Student: The target is a restriction endonuclease, or possibly one domain of it: MKAGHLTLAKVDAMTGTEFEDLVASLCRRDGCTQVRRVGGANDNRADVVGRLPDGRSLVIQCKRYAPTSTIAIRELRDLLGAKVHFAADLAVLVTTTRFSSPSERFALEHGILAVHRDHLGL

The starting binder is a nanobody, numbered sequentially along its chain: QVQLVESGGGLVRTGGSLRLSCAASGSDSRIFHAKWYRQAPGLQREWIATIFSSGSVDYASSVEGRFTGSRENEETVYLYLNNLEPEDTAVYYCEVTILRTFRNYWGQGTQVTVSS

Co-folded model of the target and the binder:
Amino acid sequence: MKAGHLTLAKVDAMTGTEFEDLVASLCRRDGCTQVRRVGGANDNRADVVGRLPDGRSLVIQCKRYAPTSTIAIRELRDLLGAKVHFAADLAVLVTTTRFSSPSERFALEHGILAVHRDHLGL
Amino acid sequence: QVQLVESGGGLVRTGGSLRLSCAASGSDSRIFHAKWYRQAPGLQREWIATIFSSGSVDYASSVEGRFTGSRENEETVYLYLNNLEPEDTAVYYCEVTILRTFRNYWGQGTQVTVSS
Repeated sequence: MKAGHLTLAKVDAMTGTEFEDLVASLCRRDGCTQVRRVGGANDNRADVVGRLPDGRSLVIQCKRYAPTSTIAIRELRDLLGAKVHFAADLAVLVTTTRFSSPSERFALEHGILAVHRDHLGL
Repeated sequence: QVQLVESGGGLVRTGGSLRLSCAASGSDSRIFHAKWYRQAPGLQREWIATIFSSGSVDYASSVEGRFTGSRENEETVYLYLNNLEPEDTAVYYCEVTILRTFRNYWGQGTQVTVSS
């Protein structure tokens, strides 16, 4: 996968902040508007917010972890809280590592999109 | 605009097999996840399998061990139906979520008929 010479290995080497910036830029590429980084200790665990072209609001959490890590269900619960806090139509967790089957099932049951970096269309 | 086409249904005898296909086409039609459902006449639509973006698959207990879901590529998923029984007769539907838009699309359905 190539988009402006960015490889998956380069994505895996990014800092958390660089990964968040990449995700925000990919949202804009895909037609999202009002895309902004959110931050601070009191942000209810959202990293990026935006609006899809069809008008649905979106909250995104980005997790750049080692490839051998697995996303814990607690992180999906935190994102579910952010979805409620922002009254968002969709919640997405984007990560460089993998989801366990229980985590994928939890995400589907609660309207969370569990996205591995392989699906970013780099 | 994304088009979703289901195919692979047909008439088979008890014990037979079919491969159902669900293919998305159009501009940037990559499938994030897909669900397979079926509906027999007069019954509620029944969830039968979910193919996650990872390639992992969950199955309803009614079909586990006989049906296998898989991804062919980013635009196509399959459902392999094995050891078919007359009660598997139904219209089979897929619902996909397209990665770029996060919108859900349904196909038109494909008829599976299992004769005794």

Where does it sit?

Tutor: On a hydrophobic patch including the target's Leu52, Leu90, Val92, Leu113 and Val115, and a helix bearing Glu104, Arg105 and Leu108. The binder's CDR3 covers the patch, CDR2 meets the helix, and CDR1 lies between. Every structure and outcome here is predicted, with no binding measured. The starting design is our first reference.

Student: With serine 56 to threonine and phenylalanine 102 to leucine, is the predicted complex more or less stable?

Tutor: Less stable. In CDR3, Phe102 rests against the target's Leu52, Leu90, Val92 and Leu113, while Ser56 in CDR2 only grazes the helix. Leucine may fill the patch poorly, but the variant's placement is uncertain.

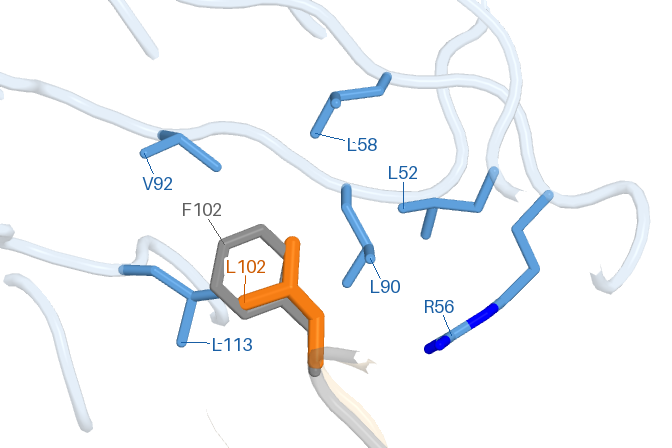
Phenylalanine 102 to leucine near the target's Leu52, Val92 and Leu113, with the old side chain gray, the new orange and target residues blue. These views use one predicted model apiece and draw its polar contacts as dashes; the discussion ignores those that don't recur across predictions.

Student: Would arginine 100 to alanine, phenylalanine 102 to tryptophan and arginine 103 to tyrosine tighten or loosen the modelled grip?

Tutor: Loosen it greatly, leaving no reliable placement. Both CDR3 arginines have only marginal contacts beforehand, so tryptophan crowding the patch is plausible, though unproven.

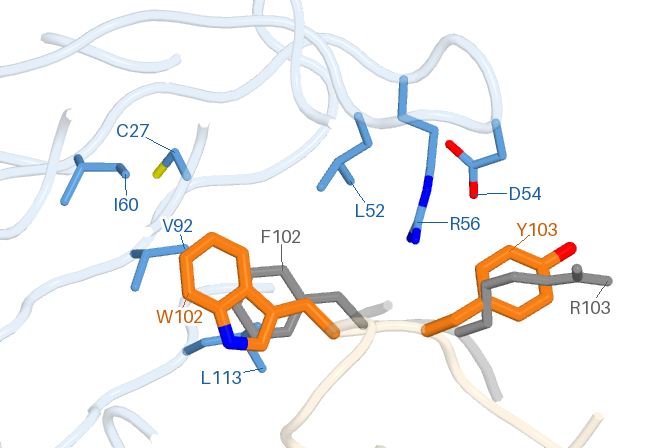
Phenylalanine 102 to tryptophan and arginine 103 to tyrosine, near the target's Leu52, Asp54 and Leu113.

Student: Is phenylalanine 52 to tyrosine a predicted gain or loss?

Tutor: Seemingly a wash, so the reference stays. Either CDR2 ring lies against the target's Glu104, Arg105 and Leu108, and the hydroxyl apparently adds little.

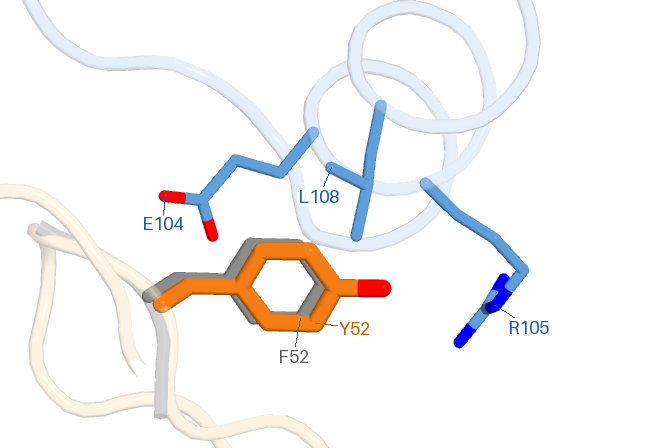
Phenylalanine 52 to tyrosine, beside the target's Glu104, Arg105 and Leu108.

Student: Do serine 56 to histidine, leucine 99 to threonine and phenylalanine 102 to leucine hurt predicted binding?

Tutor: Yes, they hurt it. Leu99 in CDR3 leans on the target's His119, so shrinking it along with Phe102 may remove useful hydrophobic surface. The new contacts are too uncertain to tell.

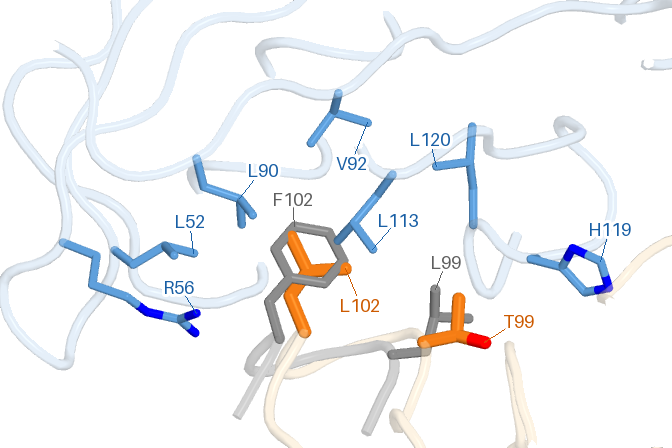
Phenylalanine 102 to leucine and leucine 99 to threonine, near the target's Leu90, Leu113 and His119.

Student: What's the computed outcome of phenylalanine 32 to tyrosine, phenylalanine 52 to asparagine and arginine 103 to tyrosine?

Tutor: A large reduction, with no dependable pose. Phe32 in CDR1 covers the target's Leu113, Ala114 and Val115. Altering it while removing the ring at 52 may disturb two contact areas at once.

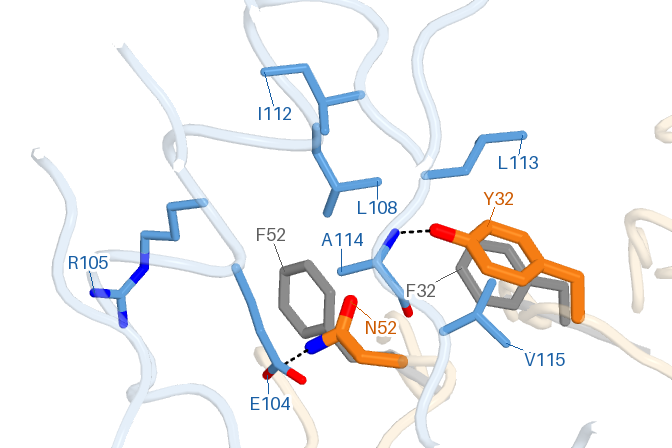
Phenylalanine 32 to tyrosine and phenylalanine 52 to asparagine, near the target's Arg105, Leu108 and Ala114.

Student: True or false: phenylalanine 32 to histidine alone boosts predicted affinity.

Tutor: True, it goes up, and this becomes the reference. His32 still touches the target's Leu113 and Ala114, and hydrogen-bonds to the Ala114 backbone, which phenylalanine's ring cannot do. That probably helps, as may a new bond from the binder's Ser53 to the target's Glu104.

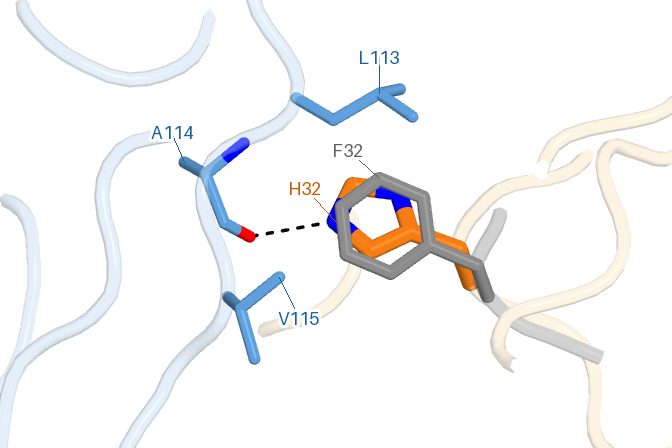
Phenylalanine 32 to histidine, beside the target's Leu113, Ala114 and Val115.

Student: With aspartate 28 to proline and aspartate 58 to glutamate, is the modelled complex more or less stable?

Tutor: More stable, so both carry forward. The contacts don't explain it: position 28 has no steady partner, and Glu58 touches the target's Arg105 without aspartate's salt bridge. The binder's Arg103 also loses its bridge to the target's Asp54. Proline might stiffen CDR1.

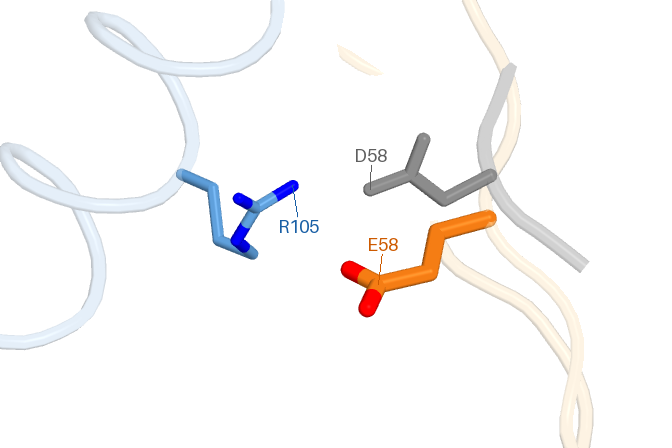
Aspartate 58 to glutamate, beside the target's Arg105.

Student: Would histidine 33 to leucine and phenylalanine 102 to leucine tighten or loosen the predicted grip?

Tutor: Loosen it sharply. In CDR1, Leu33 only brushes the target's Leu108, where histidine sits snugly. Leu102 stays on the patch but loses the target's Val92 and Val115. Either mutation could be responsible.

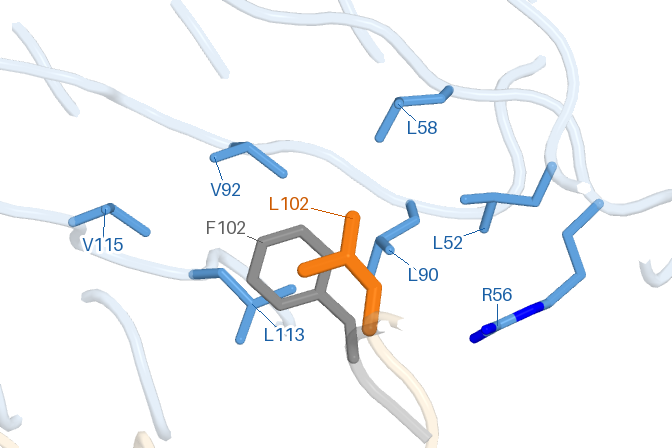
Phenylalanine 102 to leucine, among the target's Leu90, Val92, Leu113 and Val115.

Student: Are threonine 50 to lysine and arginine 103 to glycine a computed gain or loss?

Tutor: Seemingly a large loss. Lys50 in CDR2 makes firmer contact with the target's Leu108, but brings charge to a hydrophobic spot. Gly103 gives up a faint contact with the target's Asp54 and may make CDR3 floppier.

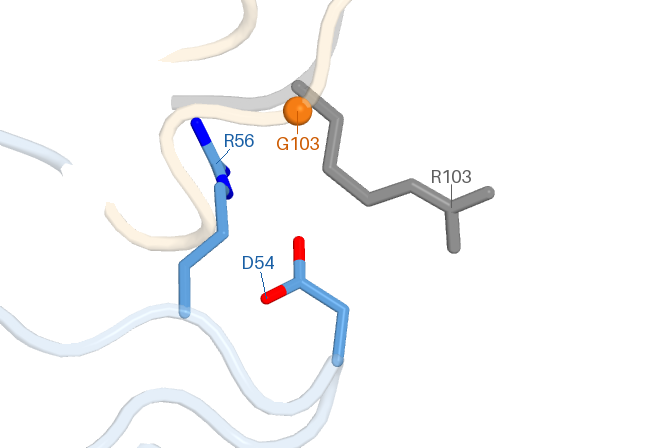
Arginine 103 to glycine, near the target's Asp54 and Arg56.

Student: Does arginine 100 to serine hurt predicted binding?

Tutor: Yes, it does. Arg100 forms a salt bridge with the target's Asp30, despite the like-charged Arg29 nearby. Serine keeps the contact without the bridge, and the binder's Ser54 and Ser56 lose hydrogen bonds to the helix. Both losses may contribute.

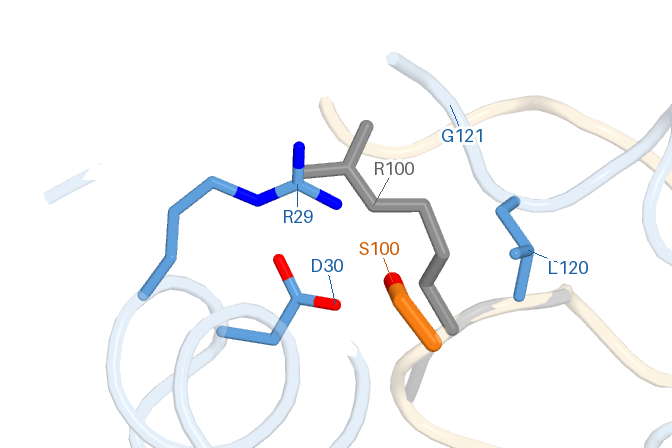
Arginine 100 to serine, near the target's Arg29 and Asp30.

Student: What's the modelled outcome of arginine 100 to tyrosine?

Tutor: A large reduction. Tyrosine touches the target's Asp30 and Leu120 and hydrogen-bonds to the backbone of His119 and Leu120. The salt bridge goes, but the contacts hardly explain so steep a drop.

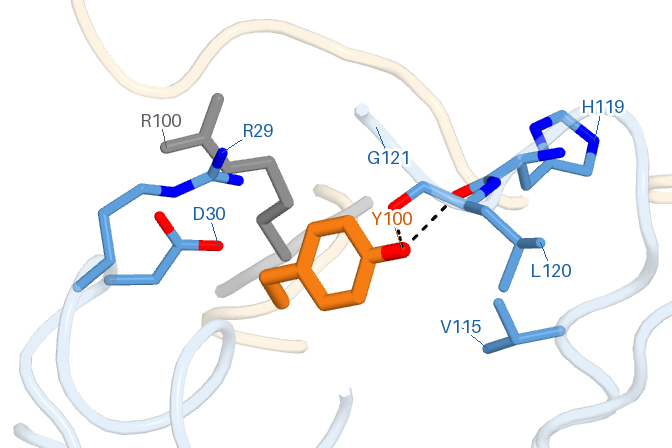
Arginine 100 to tyrosine, near the target's Asp30, His119 and Leu120.

Student: True or false: serine 53 to leucine with leucine 99 to tyrosine boosts predicted affinity.

Tutor: False; it goes down. Position 53 keeps its backbone bond to the target's Glu104, and position 99 still meets Val115 and His119. The extra bulk finds no new partners, and the cause is unclear.

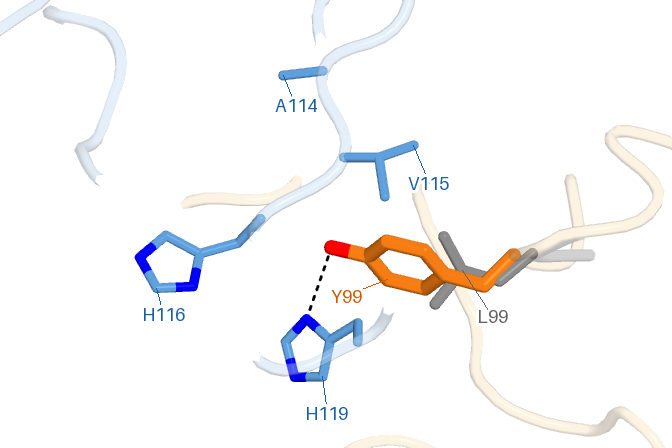
Leucine 99 to tyrosine, beside the target's Val115 and His119.

Student: With threonine 101 to serine, is the computed complex more or less stable?

Tutor: Less stable. This CDR3 position keeps its backbone bond to the target's Arg56. The binder's His32 loses the target's Leu113 while Thr97 picks it up, suggesting the loops shift.

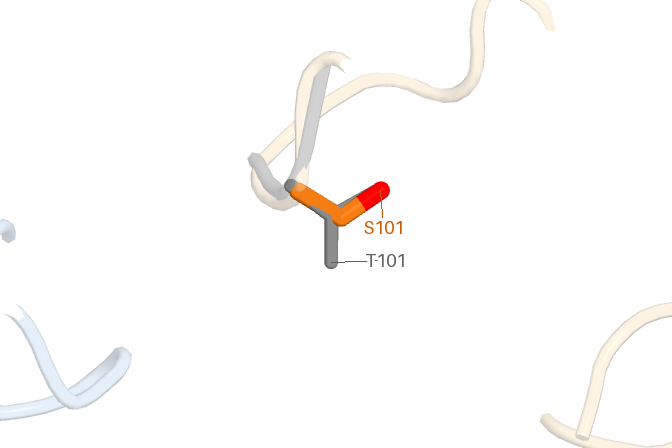
Threonine 101 to serine, with no target residue close enough to draw.

Student: Would histidine 32 to phenylalanine, histidine 33 to leucine and serine 56 to threonine tighten or loosen the predicted grip?

Tutor: Loosen it greatly. Hydrogen bonds vanish from position 32 to the target's Ala114 and from 56 to its Ser101, though Leu33 holds on to its Leu108. The binder's Phe102 also slips off the target's Val92 and Leu113. This fits histidine's earlier benefit at 32, without isolating it.

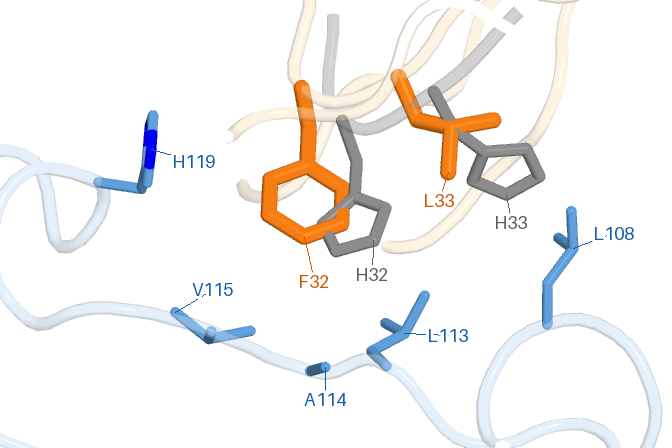
Histidine 32 to phenylalanine and histidine 33 to leucine, near the target's Leu108, Leu113 and Ala114.

Student: Are serine 53 to proline and arginine 103 to leucine a modelled gain or loss?

Tutor: Seemingly a loss. Leu103 gains contact with the target's Asp54, and Pro53 with its His119. But the backbone bond from 53 to the target's Glu104 disappears, plausibly because proline has no amide hydrogen to donate.

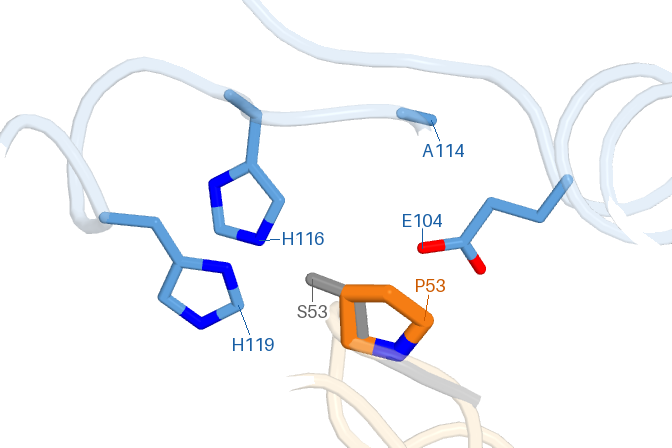
Serine 53 to proline, near the target's Glu104 and His119.

Student: Do arginine 100 to tyrosine, threonine 101 to serine and arginine 103 to methionine hurt predicted binding?

Tutor: No, they help, and all carry forward. Tyr100 lies against the target's Leu26, Asp30 and Val115, hydrogen-bonding to Asp30 and the His119 backbone. Ser101 meets the target's Asp30 and Pro53, and Met103, unlike the loosely placed arginine, settles on Leu52, Pro53 and Asp54. The loop's backbone bonds to the target's Arg56 are gone. Since the first two mutations each lose alone, CDR3 probably repacks as a unit; methionine is never tested separately.

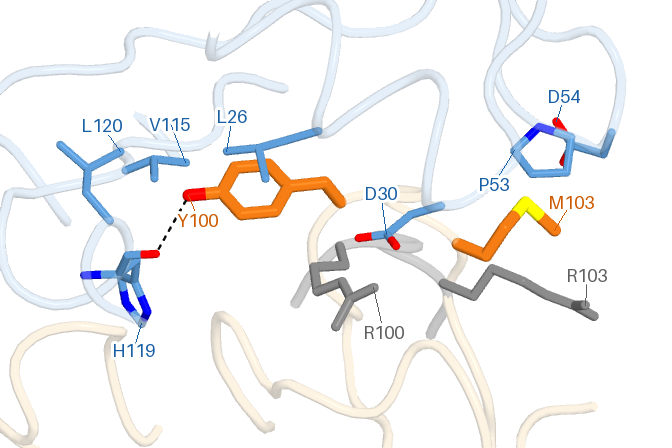
Arginine 100 to tyrosine and arginine 103 to methionine, near the target's Leu26, Asp30, Pro53 and His119.

Student: Which design is best overall?

Tutor: That one, predicted to be far better than the start, with a confidently modelled interface: QVQLVESGGGLVRTGGSLRLSCAASGSPSRIHHAKWYRQAPGLQREWIATIFSSGSVEYASSVEGRFTGSRENEETVYLYLNNLEPEDTAVYYCEVTILYSFMNYWGQGTQVTVSS

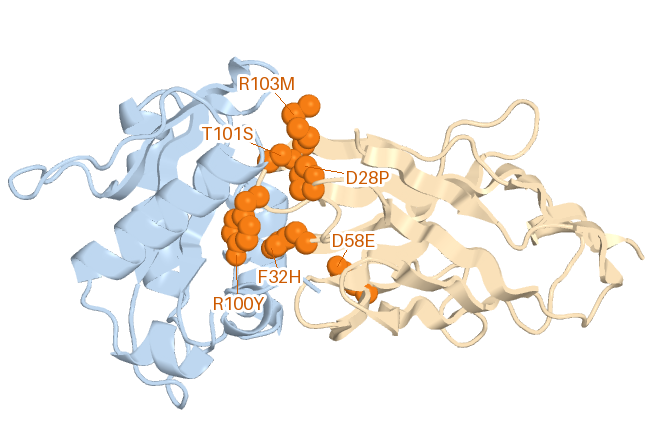
The final complex, with the target pale blue, the binder pale orange and side chains that differ from the start as orange spheres.

Student: What does this target want from a binder?

Tutor: The predictions favor phenylalanine at binder position 102, filling the hydrophobic patch, and histidine at 32, bonding to the target's strand backbone. Along the helix, they favor an aromatic ring at 52, with His33 on the target's Leu108 and serines at 53 and 54 bonding to its Glu104. In CDR3, they favor Leu99 with Tyr100, Ser101 and Met103 as a set. Pro28 and Glu58 help as a pair, for unclear reasons.

They argue against tyrosine at 100 or serine at 101 alone. Replacing Phe102, or using leucine at 33, lysine at 50 or proline at 53, also looks risky, though each appears only alongside other mutations.